Target, gluconokinase from Spirurina: MCKLQYIFLMGVCGSGKSTAAEKLSKLIGAKFIDADYYHSPENKQKMANGISLTDDDRIPWLENLSQIIMNSKERLVIACSALKSSYRKILTKNLLNYFIFIHLNVERNELERRLESRKNHFVNTKLLSSQLNSLEIPIFETNCYIIDANKDIGRVLDEILQILLKYQIP

Starting nanobody (VHH): EVQLVESGGGLVQAGESLRLSCAASGSTGRFLLFGWYRQPPGKQREGVAAIISGSLEYYAESVKGRFAISKANAKNTVYLQMNSLRPEDTAVYYCKVQLGVEKYWGQGTQVTVSS

Predicted starting complex, target first:
């Protein structure tokens, strides 16, 4: 039997991680968590103004999130940028092997196209550049998968479900 | 169905170069990822270099500036140029590809760097 408890959907802004995580959670009967909800008011203000978060800004947020997810009794689908290997280690330090990360890989041009259709596209473009500069794609990490997310959400979800079949999740 | 054949390994002296190749066959789809991994004697397998679709290249810190990954799309072949080899680069080198969500590994090719 598969013991996956924590399914992280990761990627930069515009990758579709929150939409994919919410829909996936409904499909598999898991609880959806949007990690951005747990940012401090100060972090939320910085992001609203297009100011990049530092590691010092992120570490308290990741530690708090790690505690919340560790204490959950429900299976979780977590939307979290999780851009650096060190951030992923903070998130998973107490989860044993009961987690996976799925990186939603989207080309920069497509990310820019997606963000242009949103309010405050100037702010989002600045955040995207900062996030891409910080991004350490988990190519070499165990319990991590990369998928092509340049396609519509339905096809992205189909590939996520194919991965989850290996862990016997419906 | 997907088959990977590595070649180009061998015994060399420190400071020399080798070029590894990995030919992928048995699929008509586009690969999301081409990568090289290695397993040093008595150690766990570790990543060396990778190309993700869209031509982003990633390197382990220990090989940056010495190793270069490249891809010949028409041949479904990925290369690893290894320059300025050191004894600690001694390992079995494995090719990996990802097609859709499936991952495939080669059999490995030995690289031995004598001091």
């Amino acid at each position: 039997m598969c013991k996956l408890q924590y399914i992280f959907l990761m990627g930069v802004c515009g990758s579709g991680k929150s939409t994919a995580a919410e829909k996936l959670s409904k499909l598999i009967g898991a609880k959806f968590i949007d990690a951005d909800y747990y940012h401090s008011p100060e972090n939320k203000q910085k992001m609203a103004n297009g100011i990049s978060l530092t590691d010092d800004d992120r570490i308290p947020w990741l530690e708090n999130l790690s505690q919340i997810i560790m204490n959950s009794k429900e299976r979780l689908v977590i939307a979290c940028s999780a851009l650096k290997s060190s951030y992923r280690k903070i998130l998973t330090k107490n989860l044993l092997n009961y987690f996976i990360f799925i990186h939603l890989n989207v080309e920069r041009n497509e990310l820019e196209r997606r963000l242009e259709s949103r309010k405050n596209h100037f702010v989002n473009t600045k955040l995207l550049s900062s996030q891409l500069n910080s991004l350490e794609i988990p190519i070499f990490e165990t319990n991590c998968y990369i998928i092509d997310a340049n396609k519509d959400i339905g096809r992205v979800l189909d590939e996520i479900l194919q991965i989850l079949l290996k862990y016997q999740i419906p | 169905e997907v088959q990977l054949v590595e070649s180009g390994g061998g015994l060399v002296q420190a400071g020399e170069s080798l070029r590894l190749s990995c030919a992928a066959s048995g699929s008509t789809g586009r690969f999301l990822l081409f990568g090289w991994y290695r397993q040093p004697p008595g150690k766990q397998r570790e990543g060396v270099a990778a190309i993700i679709s869209g031509s982003l290249e990633y390197y382990a810190e220990s090989v940056k500036g010495r190793f270069a990954i490249s891809k010949a799309n028409a041949k479904n072949t990925v290369y690893l140029q290894m320059n300025s080899l050191r004894p600690e680069d001694t390992a079995v080198y494995y090719c990996k590809v990802q097609l859709g969500v499936e991952k495939y590994w080669g059999q490995g090719t030995q690289v031995t760097v004598s001091s």

The site on the target combines a hydrophobic loop (I137, I139, F140), a strand running from C144 to D148, and a helix face (E159, Q162, I163, K166), with N105 and E107 nearby. Numbering is sequential along each chain and follows no antibody scheme.

In the starting nanobody, L33 of CDR1 and A50, I52 and Y58 of CDR2 cover the loop, while framework residue Y37 rests on F140 and hydrogen-bonds to the I139 backbone. L32 of CDR1 meets the strand, as do Q98 and K103 of CDR3. V101 and E102, also in CDR3, face the helix. All structures and outcomes here come from computed models of the complex, with nothing measured.

The first design is L33Y + G54H. Binder L33 lies against target I139, and G54 only grazes target E107. Predicted binding is much weaker than at the start. Y33 still meets I139, H54 adds little, and binder S53 gains hydrogen bonds to target N105 and E107. The contacts do not explain the drop, though a tyrosine ring may fit poorly beside the loop.

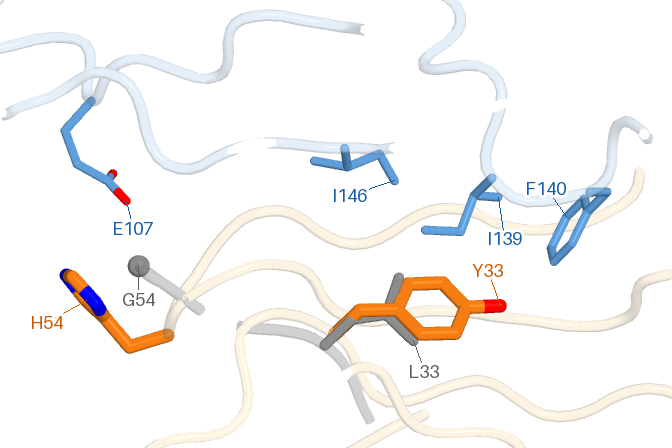
L33Y + G54H near target E107, I139, F140 and I146, with old side chains in gray, new ones in orange and target residues in blue. In every panel, a dashed line is a polar contact in that particular model; a bond that most other predictions lack is treated as absent in the text.

L32Y + Y58I changes the leucine lying on target I146 and I147 and the tyrosine covering I137 and I139. The modelled interface improves, and this design becomes the current lead. Y32 hydrogen-bonds to target N105 and rests on I147 and D148, while I58 keeps both loop contacts. Tyrosine's broad ring and polar tip plausibly suit this partly polar patch, although neither substitution is tested alone.

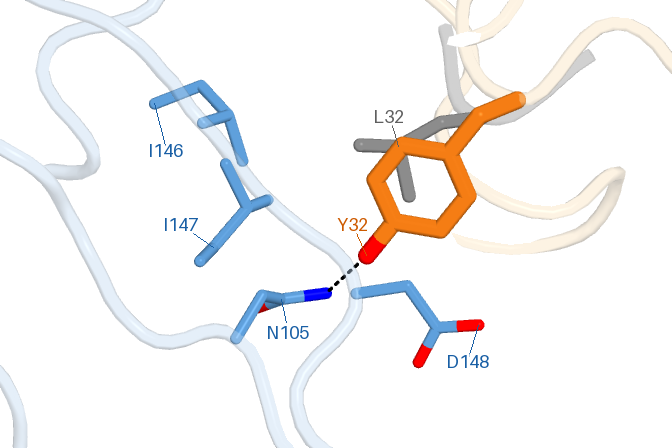
L32Y beside target N105, I146, I147 and D148.

Q98V + E102D alters two polar residues of the current lead: Q98 hydrogen-bonds to the target's I146 backbone, and E102 forms a salt bridge with K166. The design underperforms in silico. V98 has no lasting contact and the shorter D102 scarcely reaches K166, although the backbone of binder V101 picks up a hydrogen bond to that lysine. Valine's side chain cannot hydrogen-bond to the strand, which may account for some of the loss.

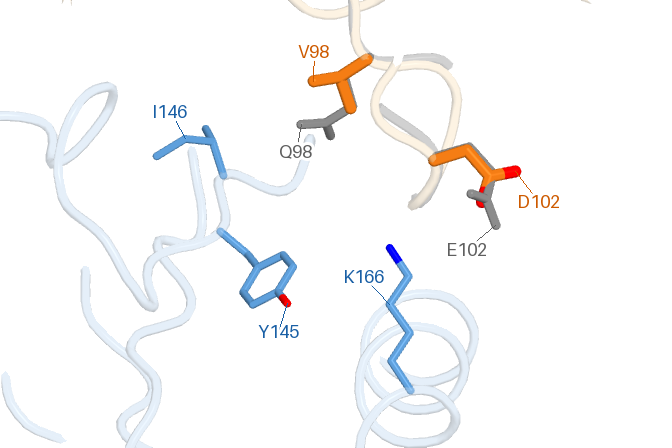
Q98V + E102D with target Y145, I146 and K166.

In A50L + S53R, the original alanine nestles against target I139 and F140, and the serine brushes E107. The result falls far below the current lead in silico. No reliable binding pose emerges, so there are no new contacts to read. One possibility is that leucine needs more room than the loop leaves.

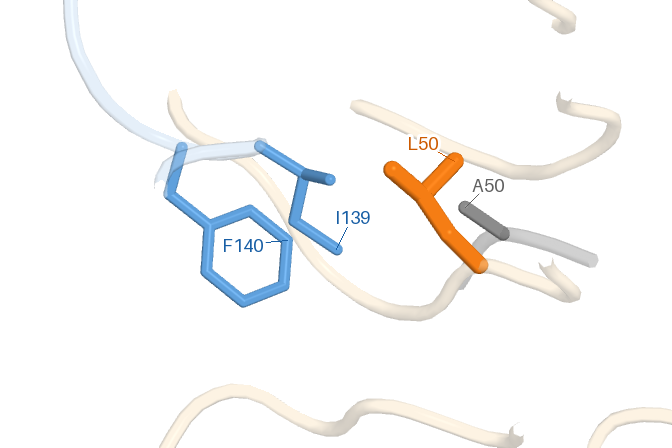
A50L next to target I139 and F140.

Y32R + I58N replaces the tyrosine contacting target N105, I147 and D148 and the isoleucine on I137 and I139. The modelled interface deteriorates sharply. R32 instead lies on I146 and forms a salt bridge with E159, N58 retains only I139, and binder A50 loses target F140. The new charge pair apparently cannot make up for the tyrosine's contacts and the thinner hydrophobic cover on the loop.

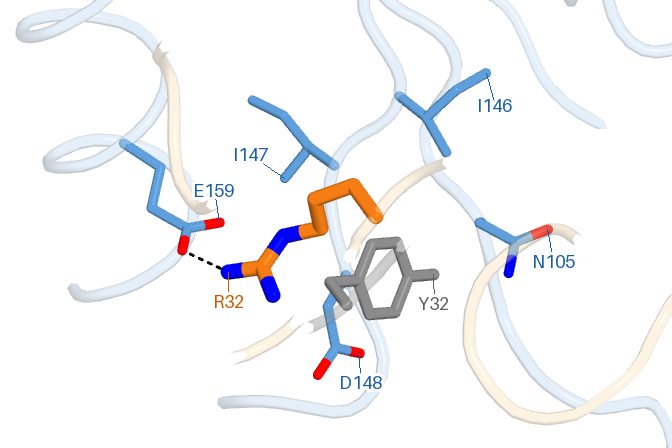
Y32R among target N105, I146, I147, D148 and E159.

A50R + V101T involves both the loop, where A50 touches target I139 and F140, and the helix, where V101 sits against E159, Q162 and I163. The pair is expected to hurt binding badly. The model cannot place this nanobody with confidence. A long, charged arginine may be incompatible with the hydrophobic loop, and threonine makes the helix contact more polar, but their effects cannot be separated.

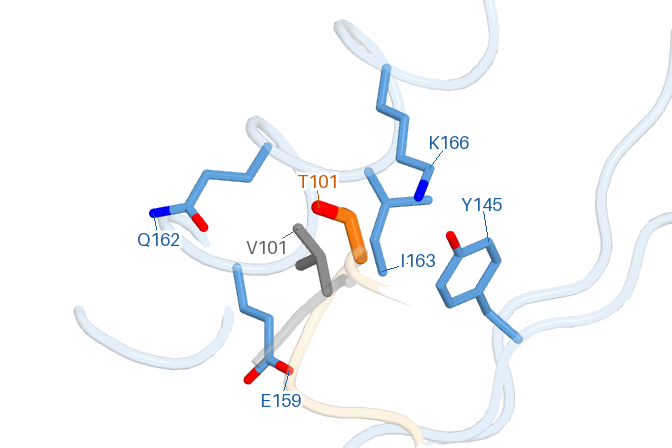
V101T, overlaid on the earlier design's pose, with target Y145, E159, Q162, I163 and K166.

Next is Y32H + Y59I. Y32 engages target N105, I147 and D148, whereas Y59 just skims F140. Predicted binding weakens greatly. H32 trades the tyrosine's contacts for a hydrogen bond to E159, and I59 makes no consistent contact. Elsewhere, binder R30 pairs with target D148, Y37 meets I139 and I52 meets I146, but A50 loses F140. These scattered changes suggest that the nanobody settles differently, perhaps because histidine cannot span the patch that tyrosine does.

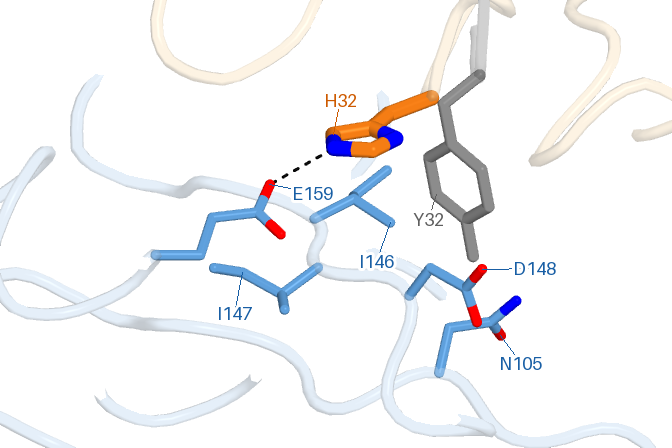
Y32H with target N105, I146, I147, D148 and E159.

L33Y + A50G enlarges one side chain and removes another. In the current lead, L33 touches target I139 and I146, and A50 touches I139 and F140. This design underperforms by a wide margin in silico. Y33 keeps only I139 and G50 hardly reaches the loop, though the V101 backbone bond to target K166 appears. Both substitutions probably loosen the hydrophobic fit.

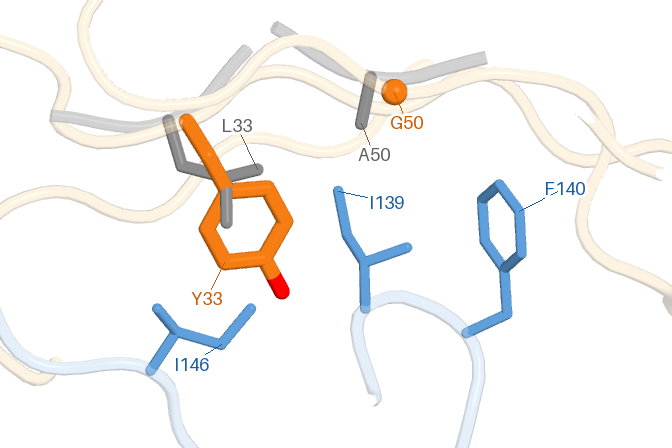
L33Y + A50G against target I139, F140 and I146.

Q98R + G100K puts positive charges into CDR3, where Q98 bonds to the target's I146 backbone and G100 lightly touches E159. The modelled interface is far poorer. R98 preserves the backbone bond, but K100 finds no steady partner and binder E102 loses its salt bridge to target K166. The long, like-charged side chains may disturb how CDR3 sits.

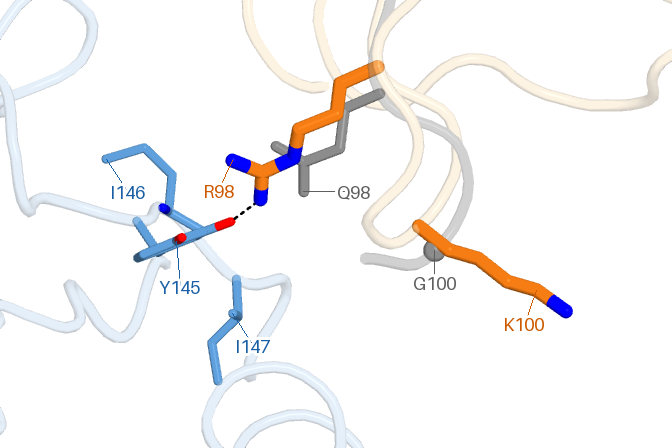
Q98R + G100K alongside target Y145, I146 and I147.

Y59L + V101M exchanges a tyrosine at the edge of target F140 and the valine against E159, Q162 and I163. Predicted binding drops steeply. L59 has no stable contact, M101 reaches the same helix residues as valine, and the salt bridge from binder E102 to K166 disappears. Methionine may fit the helix less neatly, or Y59 may support the nanobody's own structure; the contacts leave this open.

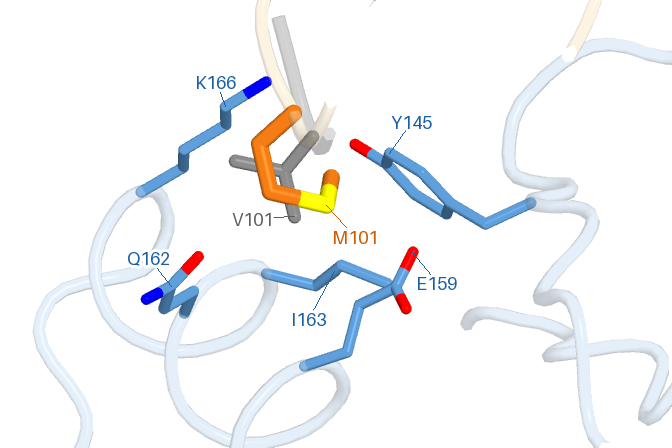
V101M facing target Y145, E159, Q162, I163 and K166.

With L33Q + A50H, more polar side chains replace the leucine on target I139 and I146 and the alanine on I139 and F140. A large deterioration of the modelled interface follows. H50 still contacts the loop, but Q33 only grazes its partners, and CDR3 loses the links from Q98 to target I146, E102 to K166 and K103 to Y145. Extra bulk at 50, weaker packing at 33, or both may shift the whole binding face.

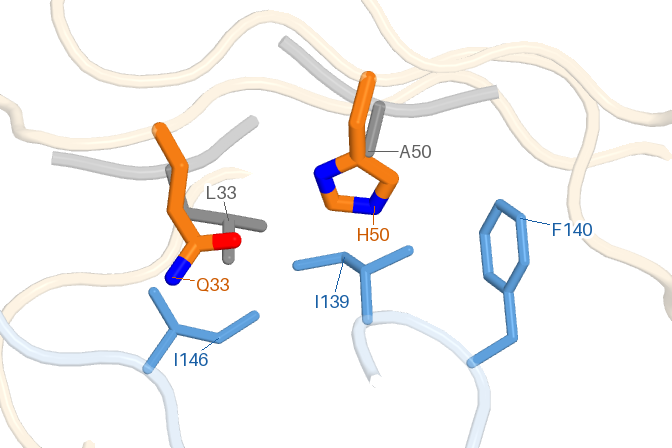
L33Q + A50H near target I139, F140 and I146.

A50Y + E102Q swaps the alanine beside target I139 and F140 for an aromatic residue and neutralizes the glutamate paired with K166. In silico, it does far worse than the current lead. The predicted pose is too uncertain to interpret. Since leucine and arginine at 50 accompany the same uncertainty, crowding at the loop is the likelier cause.

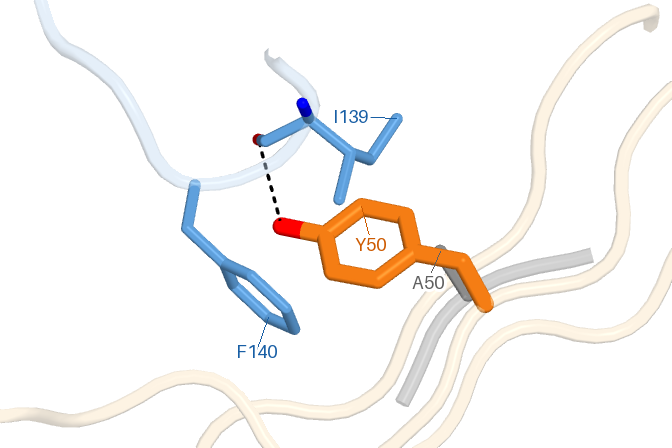
A50Y beside target I139 and F140.

In I52L + G100R, the isoleucine starts out on target I137 and I139, and the glycine is in slight contact with E159. Predicted binding is essentially unchanged, and the current lead stays. L52 keeps I137 and exchanges I139 for I146, while R100 merely brushes E159 and Q162. One aliphatic contact seems to stand in for another, and the arginine forms no salt bridge.

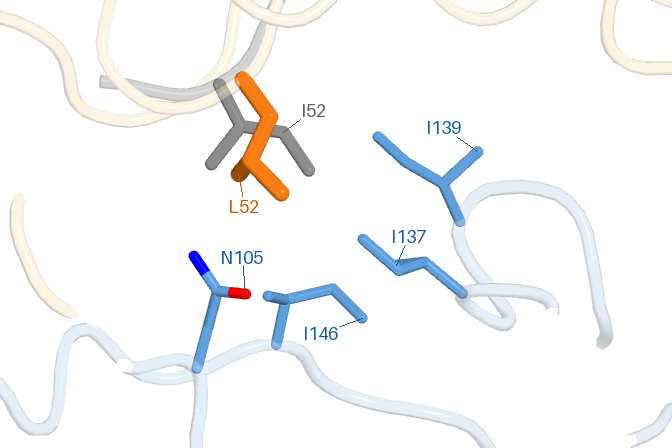
I52L among target N105, I137, I139 and I146.

G100A + E102Q changes the glycine that skims target E159 and the glutamate that bridges to K166. The modelled interface holds about level, and neither substitution is carried forward. A100 and Q102 make only faint contact with those same partners. The salt bridge therefore looks dispensable, which points toward A50Y, and more tentatively Q98V, in the earlier designs that altered E102.

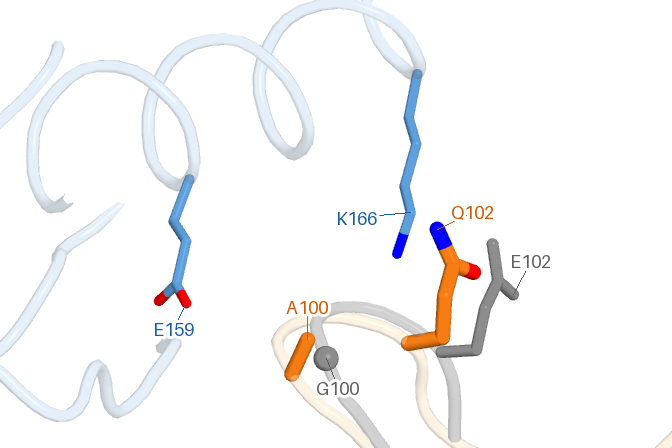
G100A + E102Q with target E159 and K166.

L33F + I52F places aromatic rings where L33 meets target I139 and I146 and where I52 meets I137 and I139. Binding is predicted to be much weaker. F33 loses I146, and F52 gives up I137 to lie on I139 and I146. Both positions remain hydrophobic, so size and shape are the probable difficulty.

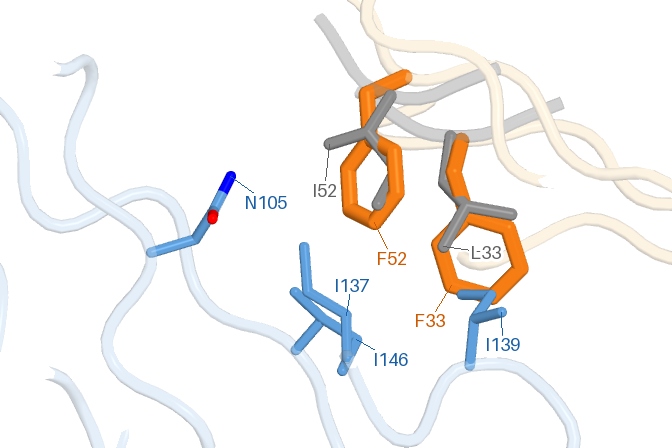
L33F + I52F near target N105, I137, I139 and I146.

L33I + G100S moves the branch point of the side chain on target I139 and I146 and replaces the glycine next to E159. The design outperforms the current lead in silico and takes its place. I33 keeps both hydrophobic contacts, and S100 hydrogen-bonds to E159. A short hydroxyl side chain seems well placed for that carboxylate, and isoleucine may fit more snugly, but the gain cannot be assigned to either alone.

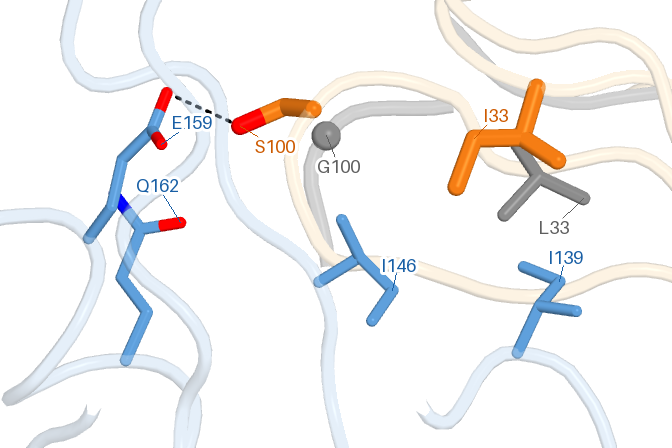
L33I + G100S with target I139, I146, E159 and Q162.

The best design overall carries L32Y + L33I + Y58I + G100S. Its interface is modelled with confidence, and its predicted binding is far stronger than that of the starting nanobody.

Final sequence: EVQLVESGGGLVQAGESLRLSCAASGSTGRFYIFGWYRQPPGKQREGVAAIISGSLEIYAESVKGRFAISKANAKNTVYLQMNSLRPEDTAVYYCKVQLSVEKYWGQGTQVTVSS

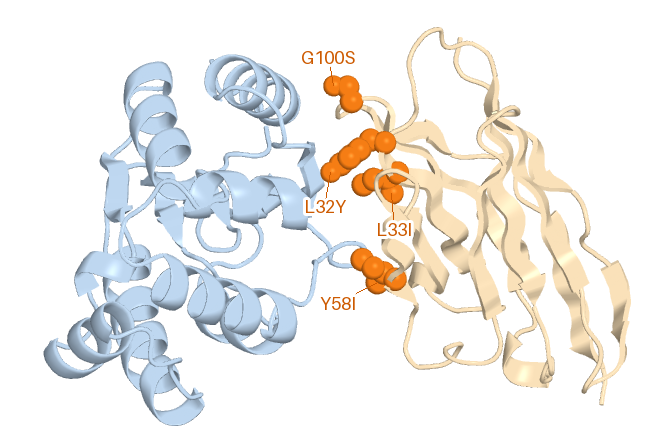
The whole final complex, with the target in pale blue, the nanobody in pale orange and the side chains that differ from the start as orange spheres.

Against the target's I137, I139 and F140 loop, the predictions favor compact aliphatic side chains on the binder: isoleucine at 33 and 58, isoleucine or leucine at 52, and alanine at 50. Framework Y37, never varied, adds packing and a bond to the loop's backbone. Along the strands they favor tyrosine at 32, reaching target N105, I147 and D148, and glutamine at 98, bonded to the I146 backbone. At the helix they favor valine at 101 and serine at 100, which bonds to E159. Binder S53 on target E107, K103 on Y145 and E102 on K166 complete the modelled interface, though the charge at 102 appears optional.

The predictions disfavor every replacement tried for A50, aromatic residues or glutamine at 33, and arginine or histidine at 32. Designs that replace Y59, Q98 or V101, or carry phenylalanine at 52 or asparagine at 58, also underperform in silico. Because the substitutions come in pairs, these preferences are inferences, best supported at 33 and 50. Across the designs, a new hydrogen bond or salt bridge accompanies stronger predicted binding only where the close aliphatic fit on the loop is preserved.